# Mutating a nanobody against Campylobacter NADH dehydrogenase I subunit F

The target was NADH dehydrogenase I subunit F from Campylobacter, possibly a single domain of it.

Target sequence: MKLHRYEPCKKALCILDMPSINHKELFKDLNTEENFYISCIKDKAFKAKFFKCEIASISFVLALLAKFACDDFSHFDEGFLSAESCVGEEEISEILAFLKEAEFIVFDENLKHHQDYENIKFFLSFLARKFDLKLTCSNQKEDELKPCEFKGLQDLQNYDGLVVFKALLDDGFLHCSRQFLTLCKLNDKDEICINFEGKSINTKIILDENLQGTIAFLNFKDEGFAFKKVSVKRL

Starting nanobody (VHH): QVQLQESGGGLVQAGGSLRLSCAASGSILSDSARGWYRQAPGKQRELVAVIFDDVTLYADSVKGRFTISRDNAKNTVYLQMDSLRPEDTAVYYCNAEKFGRNVEQYWGQGTQVTVSS

Modelled complex:
């Protein structure tokens, strides 16, 4: 499947996490009320209509879209996929109606690090062909998705607890919600240690009134999936 | 007016092989998802395999044993069925769903596959 550059003013379904921060140049072209986006994080600067899913559940959301777009996928278990992604038939029906009018699907480059990326590629390719859409990777490279085979959906990774999203912030502080602070039993501006995947990061925790839930934002070097299940403790 | 014609069904012993073909006439289906379904007596029709472009999907029950392929020049899809089991006994239907904003599906008449123990 050929990848295209996004064309401004074309209706797009966006599968992007915090495009106003992590995809600033592409965001300028996408930021209209005529677009839809699917993410586990609401980007308050993004004017597109928001459809919330669970962390890393995009493979299940795409499977639901395929199931209701084509009888070839009618055997997929809707109840299971909806329960795990927290996306229901009403949302899926609305997104499918939008795809009939859309011209692009724009997907996050970071999805290449998703545990189920091969199936994500399969569904992106199918939906693009089914609805005669162009695919755009968020890196805007005119590349090609390699041929793929559907390999049966993998169970979603468990993200219960505290999660850090790799955000391209101007500082190196952990930006979090009040809920995050309460769960950690920490105060604003505390010195902290963040642990994940055998790594440790010492920084300061900063309250951001625009954030909600158990996902905090940090600018850090990592080449993996953007969402990390973490532990946080006071230094 | 699109018509699909299956061929290659028959009787085979367990562990044997068959190759099904589905030729299409009346229109070129290169811009379609092409698939195979099967229906055993008293059961619902189930997906066996689908192909579009170079992308494939298999039912878990046939994965590793069946291979779907296509020849766009002949407007034909194939199902290579290896290591056949008695539970593979069914009527096999080919299917085409055209890409586009509207649903357009076409079905073959079906071909019987019987796997004896």

All structures and outcomes here were computed rather than measured, so treat them as plausible but untested predictions.

## 1. Gly100→Ile

The first design put Gly100→Ile into the binder's CDR3 (numbering is sequential along each chain), and computed binding went down. Neither the starting nanobody nor the mutant could be placed reliably on the target, so contacts could not explain the drop. Glycine allows backbone shapes that β-branched isoleucine resists, and the loop may have needed that freedom. The starting sequence remained the reference, meaning the best design so far.

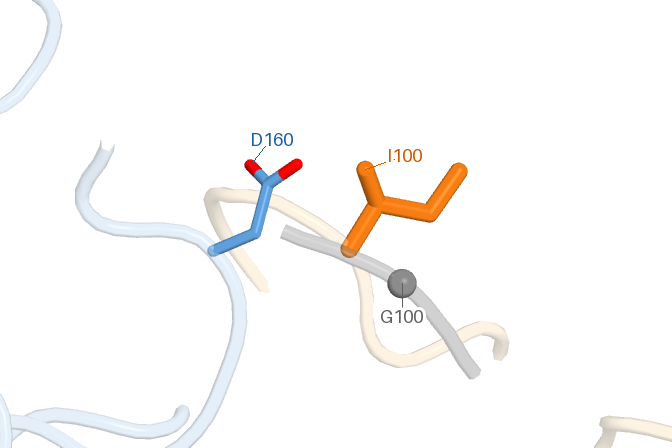
Gly100→Ile near target Asp160, with the old binder laid onto the new pose, the old residue in gray, the new one in orange and the target in blue. These views use one predicted model apiece and draw its polar contacts as dashes; only those that persist from model to model count as bonds in the text.

## 2. Asp54→Leu

With Asp54→Leu in CDR2, computed binding also fell. There was still no dependable pose to interpret, although trading a carboxylate for a greasy side chain can be costly in an exposed loop. The mutation was dropped.

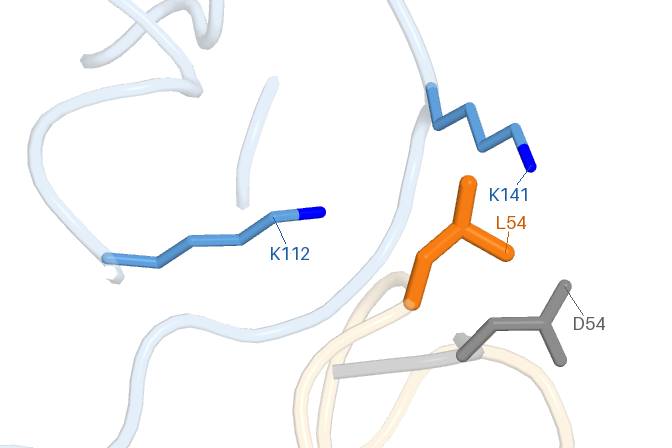
Asp54→Leu near target Lys112 and Lys141, with the old binder superimposed on the new pose.

## 3. Glu97→Asp and Gln105→Lys

Two CDR3 mutations, Glu97→Asp and Gln105→Lys, together raised computed binding. The first shortened an acidic side chain, and the second replaced a neutral amide with a positive charge.

A well-defined pose now emerged, in which binder Asp97 formed a salt bridge with target Lys130 and binder Lys105 formed one with target Asp71. Complementary charges plausibly helped settle the nanobody on this site, but neither mutation could be credited alone. Both were carried forward in the new reference.

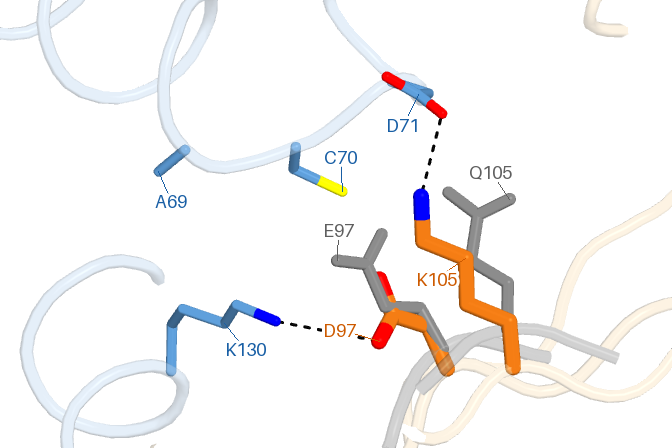
Glu97→Asp and Gln105→Lys with target Ala69, Cys70, Asp71 and Lys130.

## 4. Phe52→Leu

Computed binding dropped sharply with Phe52→Leu in CDR2. In the reference, the binder's ring lay against Phe122, Ser125 and Phe126 on a target helix, whereas the leucine version had no reliable placement. Leucine is hydrophobic too, but smaller and without a flat face, so it probably covered this aromatic patch less well. Phe52 stayed.

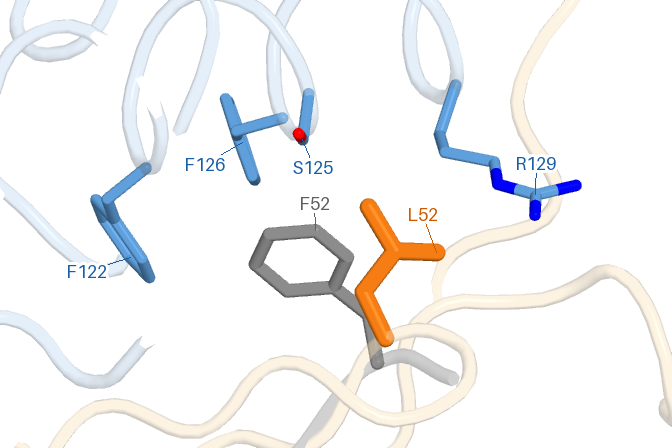
Phe52→Leu beside target Phe122, Ser125, Phe126 and Arg129.

## 5. Phe52→Leu and Phe99→Leu

Pairing Phe52→Leu with Phe99→Leu in CDR3 sent computed binding far below the reference. Besides the ring at position 52, this removed one that had rested against target Arg129, and the pose again became uncertain. Because Phe52→Leu was already very damaging alone, the pair revealed little about position 99. Neither mutation was kept.

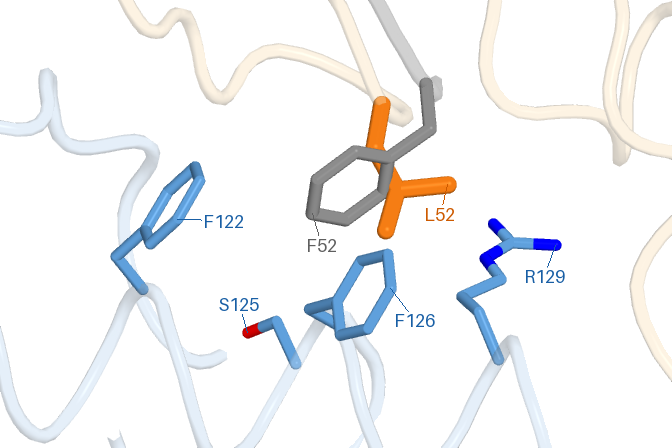
The Phe52→Leu site of the double mutant, with target Phe122, Ser125, Phe126 and Arg129.

## 6. Ala33→Leu

Ala33→Leu in CDR1 moved computed binding up. The alanine had only grazed target Asp72, while leucine reached far enough to pack against Asp72, Phe73 and Phe126. The likely benefit was that a larger nonpolar side chain filled spare room beside the target's aromatic rings.

Elsewhere, binder Phe99 gained contact with target Phe126. Binder Asp97 also came close to target Asp72, a potentially repulsive pairing that did not cancel the gain. This design became the reference.

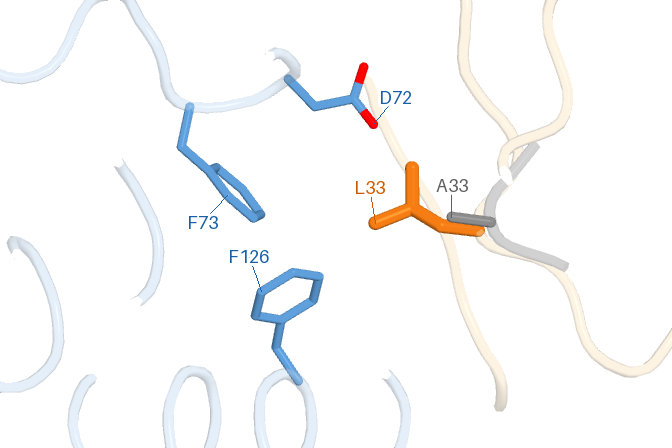
Ala33→Leu with target Asp72, Phe73 and Phe126.

## 7. Leu57→Val

After Leu57→Val in CDR2, computed binding fell steeply. Leu57 had nestled among target Phe73, Phe122 and Phe150, and with valine the complex was no longer well defined. Valine is a carbon shorter and branches closer to the backbone, so it probably could not reach into that cluster. The reference kept its leucine.

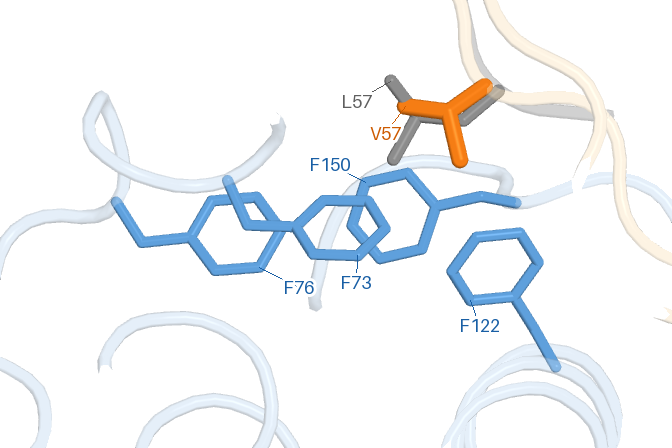
Leu57→Val laid onto the earlier design's pose, with target Phe73, Phe76, Phe122 and Phe150.

## 8. Lys105→Ile

The CDR3 mutation Lys105→Ile brought a large drop in computed binding. Isoleucine could not replace the lysine's salt bridge to target Asp71, and no trustworthy pose remained. This suggested that the positive charge mattered in its own right, though it did not show whether Asp97 had also helped in design 3. Lys105 was retained.

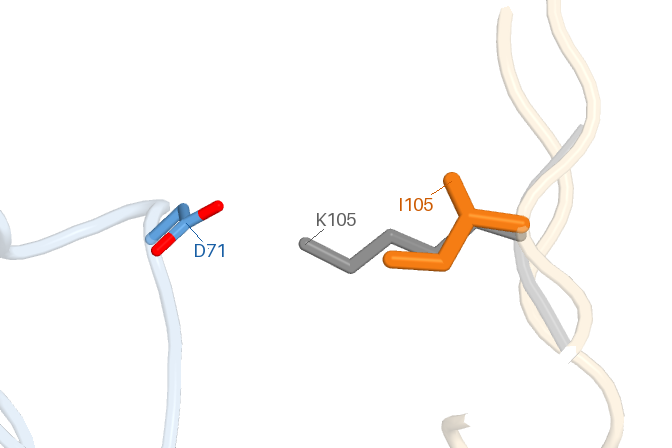
Lys105→Ile next to target Asp71.

## 9. Phe99→Glu

Phe99→Glu in CDR3 drove computed binding down a long way. The phenylalanine had packed against target Phe126, Arg129 and Lys130, while the glutamate variant had no settled position.

An acid might seem a natural partner for arginine and lysine. However, their long side chains also offer surfaces for a ring to lie on, and glutamate probably could not replace that packing or suit the neighboring Phe126. The reference was unchanged.

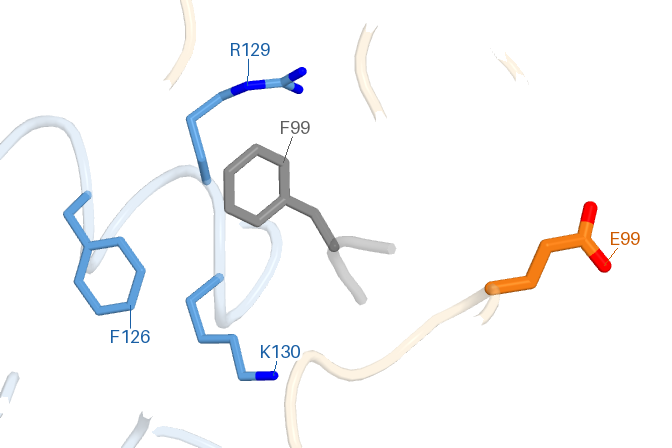
Phe99→Glu placed on the earlier design's pose, with target Phe126, Arg129 and Lys130.

## 10. Asp54→Asn and Arg101→Asp

This design combined Asp54→Asn in CDR2 with Arg101→Asp in CDR3, and computed binding went down heavily. Asp54 had packed against target Pro147, which asparagine only brushed. Arg101 had hydrogen-bonded to the backbone of target Lys100 and Phe131, whereas aspartate found no consistent partner.

Binder Gly100 also lost its backbone hydrogen bond with target Lys130, and binder Leu33 lost contact with target Phe126. Binder Asp31 gained packing against target Arg129, and binder Asp97 no longer crowded target Asp72, but these shifts evidently did not compensate.

Arginine can donate hydrogen bonds to backbone carbonyls and an aspartate side chain normally cannot, making position 101 a plausible cause. The mutations were not separated, however, and both were discarded.

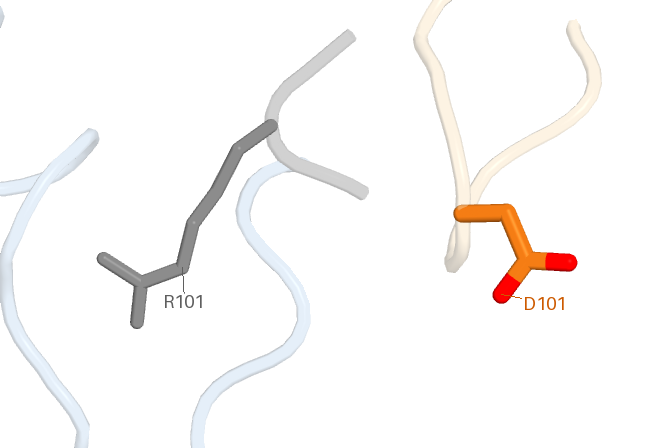
Arg101→Asp with the old binder laid onto the new pose and no target residue near enough to draw.

## 11. Phe99→Asp

Computed binding plunged with Phe99→Asp. The ring's contacts with target Phe126, Arg129 and Lys130 gave way to an uncertain pose, as they had with glutamate. Two acids of different length had now fared badly, suggesting that opposite charge was no substitute for packing here. Phe99 stayed in the reference.

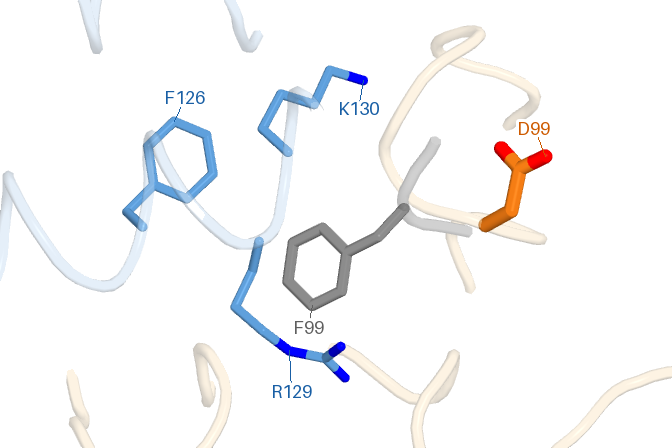
Phe99→Asp overlaid on the earlier design's pose, with target Phe126, Arg129 and Lys130.

## 12. Phe99→Leu

On its own, Phe99→Leu lowered computed binding greatly. Although it kept a nonpolar side chain at the position that had faced target Phe126, Arg129 and Lys130, the nanobody could not be placed with confidence. Hydrophobicity alone therefore seemed insufficient, and the ring's size, flatness or attraction to nearby cations may have mattered. The mutation was not adopted.

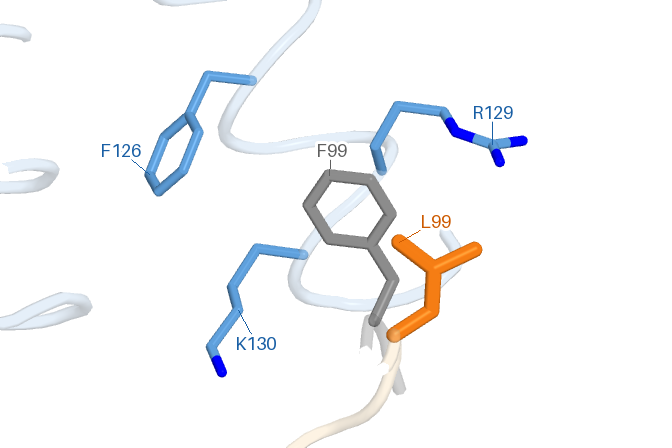
Phe99→Leu with target Phe126, Arg129 and Lys130.

## 13. Val55→Ala

With Val55→Ala in CDR2, computed binding rose sharply. Valine had touched target Phe122 and Cys148, and alanine kept only the Phe122 contact, so the contacts did not explain the gain. One possibility is that removing a branched side chain let CDR2 sit more comfortably against the target loop containing Cys148. Ala55 was carried into the new reference.

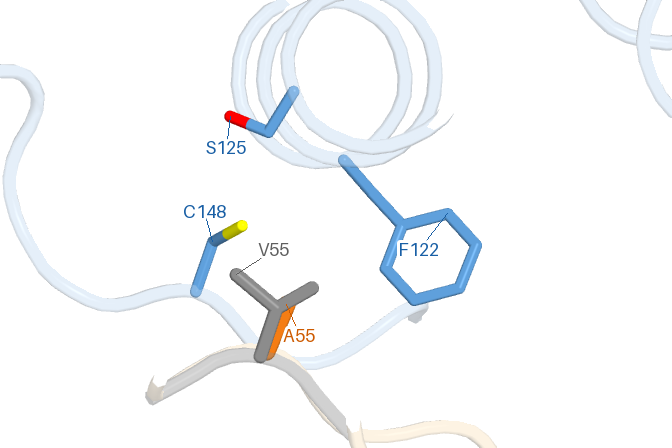
Val55→Ala near target Phe122, Ser125 and Cys148.

## 14. Phe99→Leu with Ala55 in place

Phe99→Leu was repeated on the updated reference, and computed binding again went far down. This time a pose held, with leucine touching the same target residues as phenylalanine had: Phe126, Arg129 and Lys130.

The losses appeared nearby, where target Arg129 no longer hydrogen-bonded to the backbone of binder Ser30 or packed against binder Asp53. The ring may have helped position that arginine for its other partners, which would also fit the poor results of the earlier replacements. Phe99 was kept.

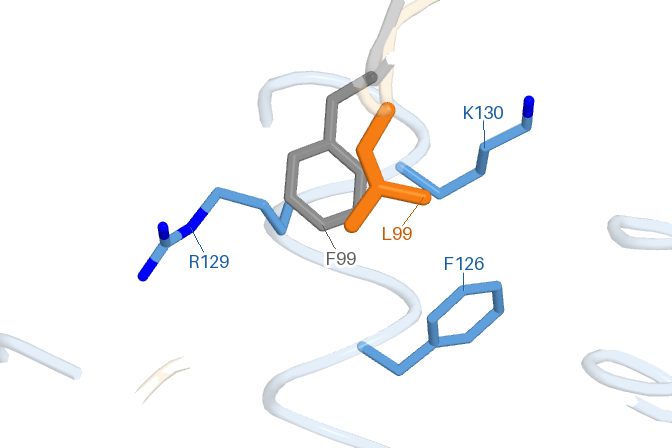
Phe99→Leu in the Ala55 background, with target Phe126, Arg129 and Lys130.

## The final design and what the predictions favored

The best was design 13, carrying Ala33→Leu, Val55→Ala, Glu97→Asp and Gln105→Lys. Its computed binding was far above that of the start, and its interface was predicted with confidence.

Final sequence: QVQLQESGGGLVQAGGSLRLSCAASGSILSDSLRGWYRQAPGKQRELVAVIFDDATLYADSVKGRFTISRDNAKNTVYLQMDSLRPEDTAVYYCNADKFGRNVEKYWGQGTQVTVSS

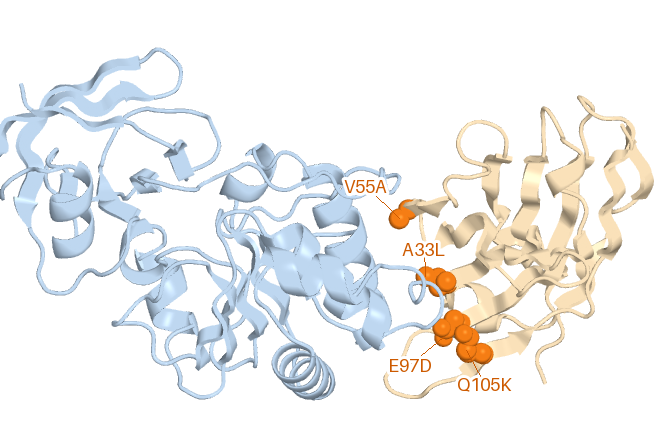
The whole final complex, with the target in pale blue, the binder in pale orange and the side chains that differ from the start as orange spheres.

The predictions favored well-fitted hydrophobic side chains against the target's phenylalanines: leucine at binder positions 33 and 57, and aromatic phenylalanine at 52 and 99. Bulk did not help everywhere, since position 55 did much better with alanine than with valine.

Polar contacts surrounded this core. The models favored a positive side chain at binder position 105, facing target Asp71, and retained Gly100 and Arg101 for hydrogen bonds to the target backbone. Binder Ser30, Asp31 and Asp53 engaged target Arg129, binder Tyr37 and Asn95 hydrogen-bonded to target Asp72, and binder Thr56 paired backbone to backbone with target Cys148 and Phe150, though none of these was tested by mutation. The value of binder Asp97, which ended up near the like-charged target Asp72, remained unresolved.

For predicted binding, the changes to avoid were replacing either ring with leucine, putting an acid at 99, shortening Leu57 and making position 105 nonpolar. Weaker evidence, from uncertain poses and a double mutant, also favored leaving Asp54, Gly100 and Arg101 alone.